Client: Which surface of the target does my 64-residue minibinder cover? The target is an AfsR/SARP family transcriptional regulator from Faecalibacterium sp.

Target sequence: MPLSASRSSGFGNFEIFVGGRALAFKRSKSKELLAYLVDRNGATCTNGEMLAVLWEDKPDTASLHSHLRNLIFDLSHTLEDAGVTGLLIRGRSTLALDTSKVDCDYYNFLRGSRSATNSYRGEYMTQYSWAEVTRSALRQQANVQKTASIPSYYVPPTGF

Starting binder: QYITKKQLIRLRALIKDFLKALYSGTASETEPEVKLRKVINEAKKIIEKAAEKMKKKRRKKKGN

The two are predicted to dock like this:
């Protein structure tokens, strides 16, 4: 069994599984940060972006940046304790997920997997309000994929 | 009325993701389409909040 085998479920409530068991998080914000990195599908996230998502009602201050640094450290520690290495790609003021190290239903959906499309039930990361953007996009796209020959959101011009 | 700096940061990130996916030459058409819908949904959210603020103030101001 590969040591880096991790599974992420974005459909429904967000969970990450290591060795078949849901990973427990000491801080709920650390789980939320990881969920956001999954949602970004390997894109590089700046510190400002992460602050905007996790503390959208707080001013961007040096104190809040320190909280983010502590949160990233806590997340890294949680993953390391679970035997997960190299999942986080940390730059100077950036963070990203190495998506090659996780099996994720959301990513499989984006790749056009019929299995992932068929397992999608209209829910996505239901714990997080910021996920509504992706949740709405997935609902629209799921209809397109299930009806492959005619997009479900296509409406012919009227009045002709 | 006014888009906050945080709203701009989020929207800019989504647009960059869409453009990167669009021009990457991926085999899947699903990823660029989902990313475009994310841009549209975030923009709608921002516009709705701005419109609600304008109704409360009953006054328009431009400036950052």
């Amino acid at each position: 069994m590969p040591l880096s085998a991790s599974r992420s479920s974005g459909f429904g409530n967000f969970e990450i599984f290591v060795g078949g068991r849901a990973l427990a998080f000491k801080r709920s914000k650390s789980k939320e940060l990881l969920a956001y990195l999954v949602d970004r599908n390997g894109a590089t996230c700046t510190n400002g972006e992460m602050l905007a998502v996790l503390w959208e009602d707080k001013p961007d201050t040096a104190s809040l940046h320190s909280h983010l640094r502590n949160l990233i450290f806590d997340l890294s520690h949680t993953l390391e304790d679970a035997g997960v290495t190299g999942l986080l790609i940390r730059g100077r003021s950036t963070l990203a997920l190495d998506t090659s190290k996780v099996d994720c239903d959301y990513y499989n959906f984006l790749r056009g997997s019929r299995s992932a499309t068929n397992s999608y039930r209209g829910e996505y990361m239901t714990q997080y309000s910021w996920a509504e953007v992706t949740r709405s996009a997935l609902r629209q796209q799921a209809n397109v994929q299930k009806t492959a020959s005619i997009p479900s959101y296509y409406v012919p011009p009227t009045g002709f | 009325q006014y888009i906050t700096k945080k709203q701009l940061i989020r929207l800019r990130a989504l647009i960059k993701d869409f453009l990167k996916a669009l021009y990457s030459g991926t085999a899947s058409e699903t990823e660029p389409e989902v990313k475009l819908r994310k841009v549209i949904n975030e923009a709608k959210k921002i516009i709705e909040k701005a419109a609600e603020k304008m109704k409360k103030k009953r006054r328009k101001k431009k400036g950052n």

Consultant: A mostly helical one. The binder's first helix lies across the target's Arg40 and its stretch from Glu49 to Lys58. The loop and second helix cover the target's Asp39, Leu110 and the helix face from Val133 to Gln145. All structures and binding effects here come from evaluating computed models, not from measurement.

Client: Take the mutant with K6S, T30V and E31K. Binder Lys6 rests on target Ala52 and Glu56, Thr30 on Phe109, Leu110 and Gln141, and Glu31 hydrogen-bonds to target Asn41.

Consultant: Predicted binding is greatly reduced relative to the parent, the best design so far. No reliable bound arrangement emerges, and no single substitution can be blamed yet.

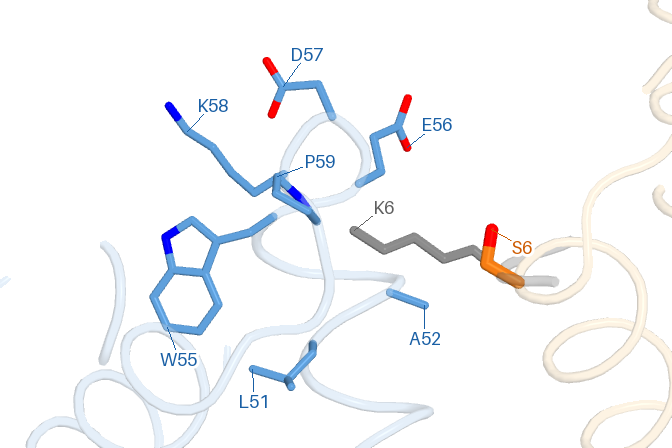
K6S on the parent's pose near target Ala52, Trp55 and Glu56, with the old side chain gray, the new one orange and target residues blue. In every panel, a dashed line is a polar contact in that particular model; the text counts only contacts that most of the models share.

Client: What about T30V, E33N and K49R? Binder Thr30 hydrogen-bonds to target Gln145 and Glu33 to Gln141, while Lys49 has no regular partner.

Consultant: Computed binding drops steeply, and the docking is uncertain. Disturbing the bonds to those glutamines may contribute.

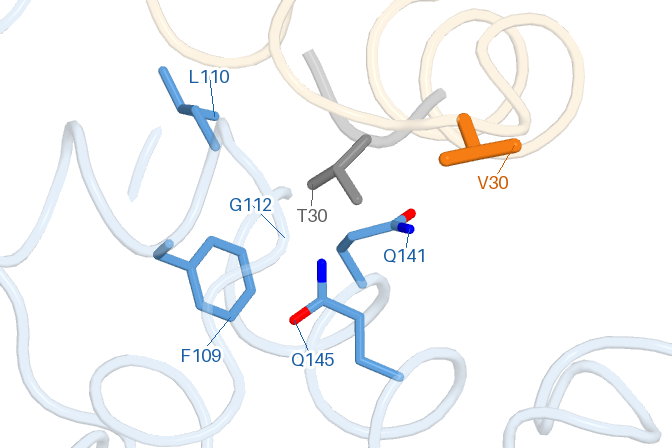
T30V on the parent's pose, near target Phe109, Leu110 and Gln145.

Client: And E31K alone? Besides bonding to target Asn41, the glutamate touches Leu110.

Consultant: It comes out far behind in the prediction, without a dependable pose. Lysine cannot accept a hydrogen bond as glutamate does, and the reversed charge may also matter.

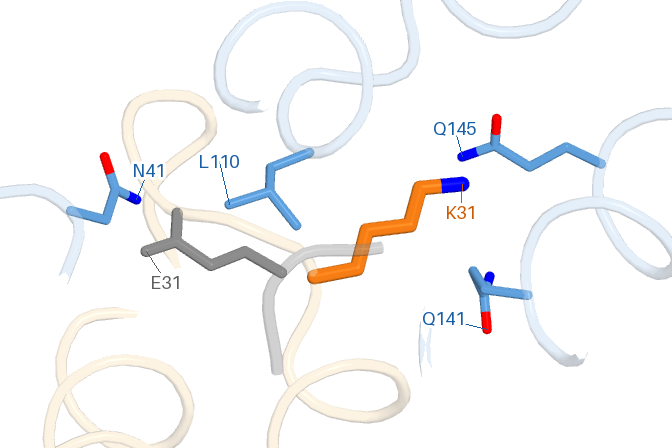
E31K on the parent's pose, near target Asn41 and Leu110.

Client: K6S alone? Binder Lys6 also hydrogen-bonds to the backbone of target Trp55 and Lys58.

Consultant: That is predicted to impair binding severely, leaving the placement unresolved. Serine is probably too short to reach those backbone groups.

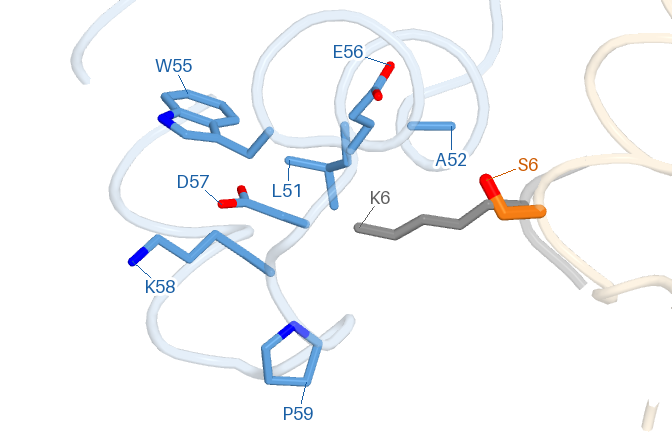
K6S on the parent's pose, near target Trp55, Glu56 and Lys58.

Client: Suppose we combine R10W, A13R and T30Q. Binder Arg10 leans on target Val53, Ala13 on Glu49, and Thr30 on Leu110 and its neighbors.

Consultant: Predicted binding is much reduced, with no trustworthy complex. Larger side chains could crowd the interface, but their effects cannot be separated.

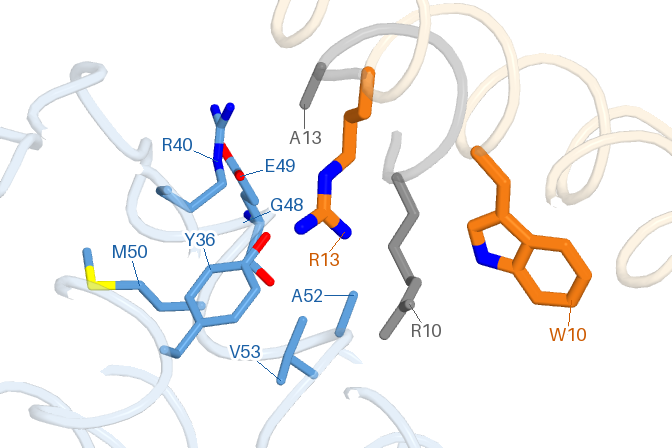
R10W and A13R on the parent's pose, near target Glu49, Ala52 and Val53.

Client: How about K6S, E33N and K57A? Binder Lys6 holds the target backbone, Glu33 meets Gln141, and Lys57 makes no lasting contact.

Consultant: The mutant falls far behind in the prediction and finds no clear pose. K6S does that by itself, so we learn little about the other substitutions.

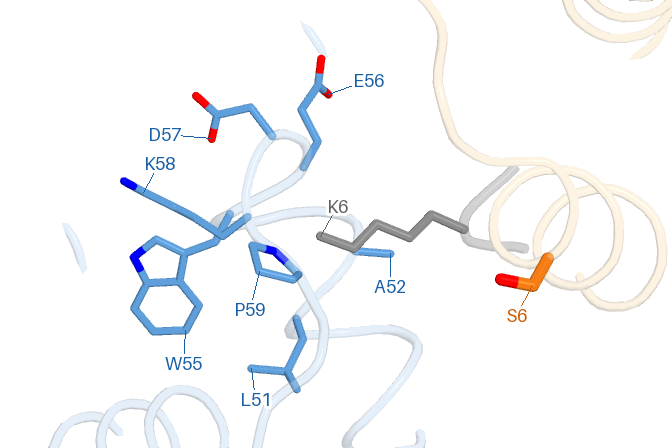
K6S on the parent's pose, near target Ala52, Glu56 and Lys58.

Client: Consider T30E, K35D and N41S. Binder Thr30 sits against target Leu110, Lys35 grazes Arg40, and binder Asn41 hydrogen-bonds to the backbone of target Val133.

Consultant: Computed binding goes down sharply, and the binder's position is uncertain. A charge beside the greasy leucine could be costly, as could shortening the asparagine.

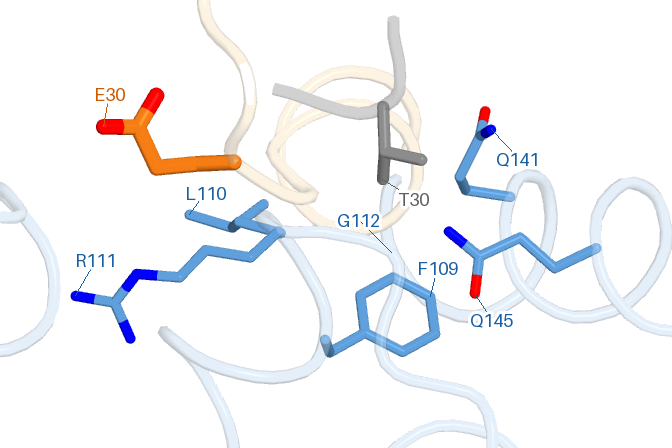
T30E on the parent's pose, near target Phe109, Leu110 and Gln141.

Client: What does E48R do? Binder Glu48 has no consistent contact with the target.

Consultant: Predicted binding is greatly reduced, again without a credible pose. The contacts don't explain it. The starting pose may simply be fragile, which calls for caution about the chemical explanations so far.

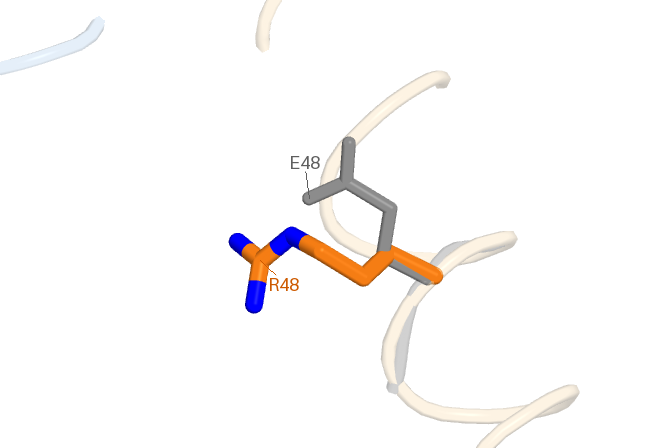
E48R on the parent's pose, with no target residue close enough to draw.

Client: And D17K, E33N and R37T? Binder Asp17 forms a salt bridge with target Arg40, Glu33 bonds to Gln141, and Arg37 to Gln140 and Gln141.

Consultant: Together they are predicted to impair binding heavily, and no definite pose results. Lysine facing Arg40 would turn attraction into repulsion, though that effect is not isolated.

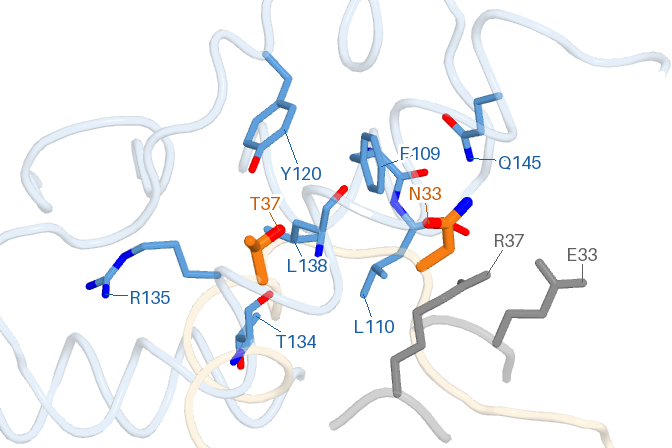
R37T and E33N on the parent's pose, near target Leu110, Thr134 and Leu138.

Client: What of T30V alone? The threonine lies against target Phe109 and Leu110 and bonds to Gln145.

Consultant: It comes out far behind in the prediction, with no settled placement. Valine has a similar shape but no hydroxyl, so this parent may depend on the Gln145 bond.

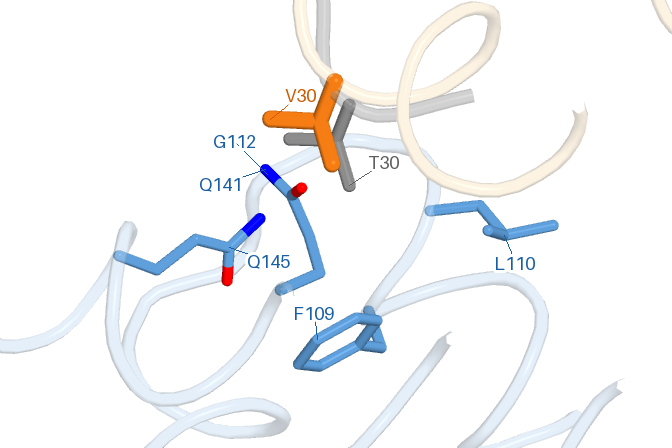
T30V on the parent's pose, near target Leu110, Gln141 and Gln145.

Client: Take R10I, V34W and N41T. Binder Arg10 touches target Val53, Val34 nestles among Leu110, Leu138 and Gln141, and binder Asn41 bonds to target Val133.

Consultant: Computed binding goes down a long way. Ile10 still meets Val53 and Trp34 adds contact with Ala137, but Thr41 only brushes target Ser136, losing the backbone bond. Binder Ser28 and Thr30 also let go of Leu110, perhaps displaced by the bulky tryptophan.

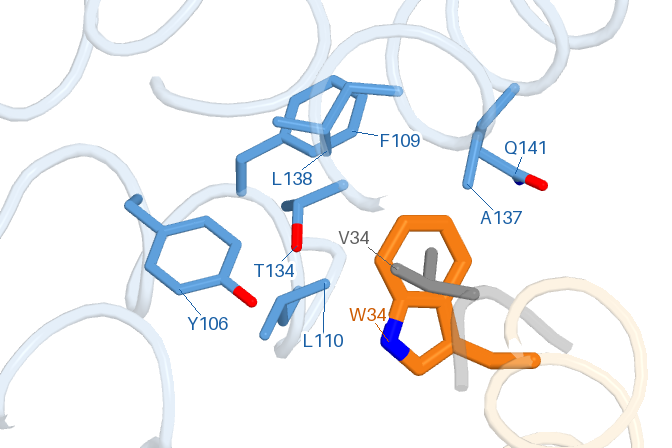
V34W near target Leu110, Ala137, Leu138 and Gln141.

Client: What about S28Q, E31D and R37A? Binder Ser28 bonds to the backbone of target Leu110, Glu31 to target Asn41, and Arg37 to Gln140 and Gln141.

Consultant: Predicted binding is improved, and this mutant becomes the parent. Gln28 has no stable partner, Asp31 bonds to target Gln141, and Ala37 rests on Ala137. Binder Lys16 gains a salt bridge with Glu49, although it also nears the like-charged Arg40, and Thr30 loses its Gln145 bond. Shorter side chains may let the binder reseat itself, but no substitution earns the credit alone.

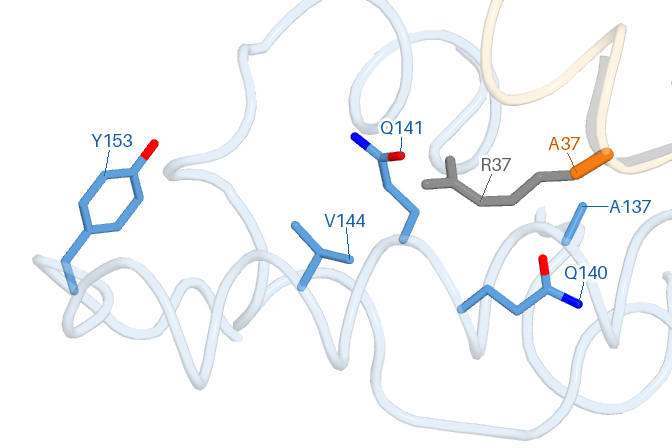
R37A near target Ala137, Gln140 and Gln141.

Client: From that parent, K6E? Binder Lys6 still lies on target Ala52 and Glu56 and bonds to the nearby backbone.

Consultant: The substitution is predicted to impair binding severely, and no convincing pose remains. Glutamate cannot donate hydrogen bonds to backbone carbonyls and probably repels Glu56.

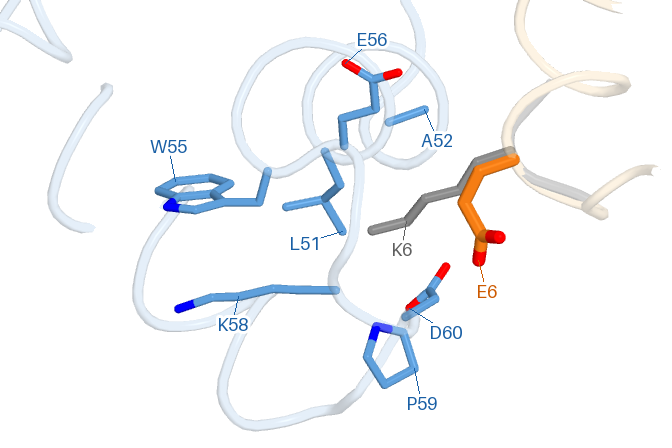
K6E near target Trp55, Glu56 and Lys58.

Client: And T30V on this parent? Binder Thr30 now only skims target Asn41 and Leu110.

Consultant: Computed binding goes up, so the substitution is carried forward. Val30 presses against target Leu110 and Gln141, and the backbones of binder Glu29 and Val30 both hydrogen-bond to that of Leu110. Gln28 reaches Leu110, Val34 regains Leu138, and Lys16 moves away from Arg40. With the Gln145 bond already gone, the hydroxyl is probably dispensable, and a nonpolar side chain suits the leucine. The same substitution can fare oppositely in different parents.

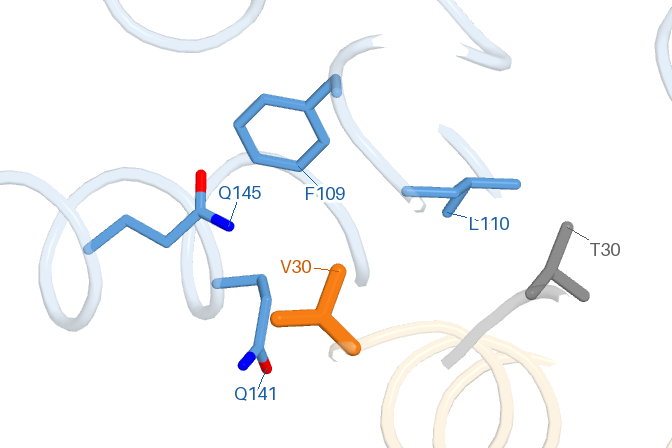
T30V near target Phe109, Leu110 and Gln141, with the old binder laid onto the new pose.

Client: What happens with K6S, Q28S and K45I? Binder Lys6 bonds to the backbone of target Trp55 and Lys58, Gln28 lies against Leu110 and Arg111, and Lys45 has no fixed partner.

Consultant: Predicted binding is reduced. Ser6 stays on Ala52 and Glu56 but bonds to the Glu56 backbone instead. Ser28 makes no lasting contact, and Ile45 just grazes target Val133. The Lys16 salt bridge and the Glu29 backbone bond disappear, suggesting that the serines loosen both ends of the interface.

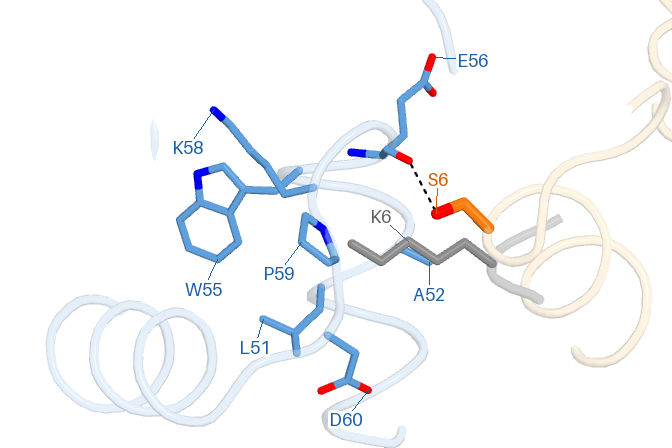
K6S near target Ala52, Trp55, Glu56 and Lys58.

Client: And K20N? Binder Lys20 has no steady hold on the target.

Consultant: Predicted binding is essentially unchanged, so the parent stays. Asn20 is similarly unengaged, which probably explains the tolerance. Binder Lys16 comes near target Arg40 again, without evident cost.

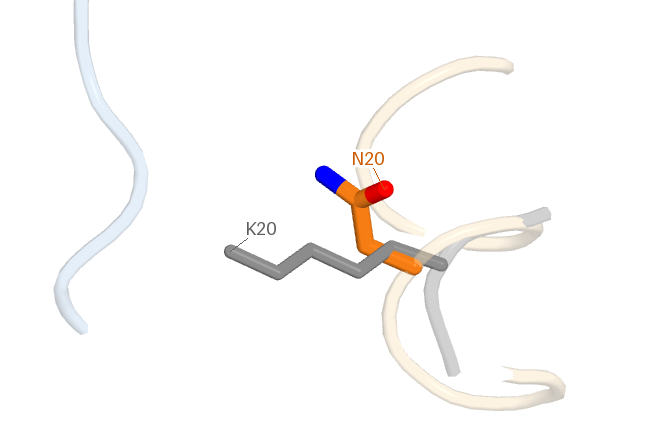
K20N, with no target residue close enough to draw.

Client: Which design is best overall?

Consultant: The one carrying S28Q, T30V, E31D and R37A. It comes out far ahead of the start in the prediction, with a confidently modelled interface.

Its sequence: QYITKKQLIRLRALIKDFLKALYSGTAQEVDPEVKLAKVINEAKKIIEKAAEKMKKKRRKKKGN

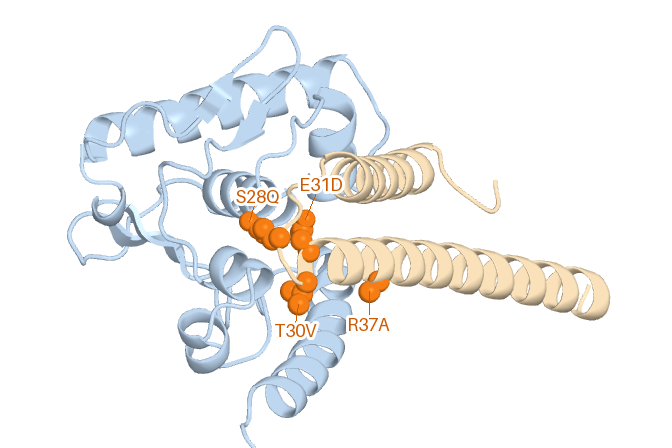
The final complex, with the target pale blue, the binder pale orange and side chains that differ from the start as orange spheres.

Client: So what does this target want from a binder?

Consultant: The predictions favor charge matching along the first helix. Binder Lys6 supplies a long, positive hydrogen-bond donor for the backbone around target Glu56, which also pairs with binder Arg10 and Lys49. Binder Lys16 pairs with target Glu49, and Asp17 with Arg40.

Around target Leu110, they favor compact nonpolar side chains, binder Val30 and Val34, with backbone bonds from positions 29 and 30 and Gln28 alongside. Valine at 30 helps only in the parent that already has S28Q, E31D and R37A. Further along, small binder Ala37 fits against target Ala137, Lys38 engages Asp39 and Thr134, and binder Asn41 bonds to the backbone of target Val133.

They argue most clearly against a short or acidic residue at binder position 6. On the possibly fragile starting design, they also disfavor E31K and E48R. With less certainty, because the substitutions come in groups, they suggest avoiding a positive charge at 17, bulk at 34 and a shorter side chain at 41.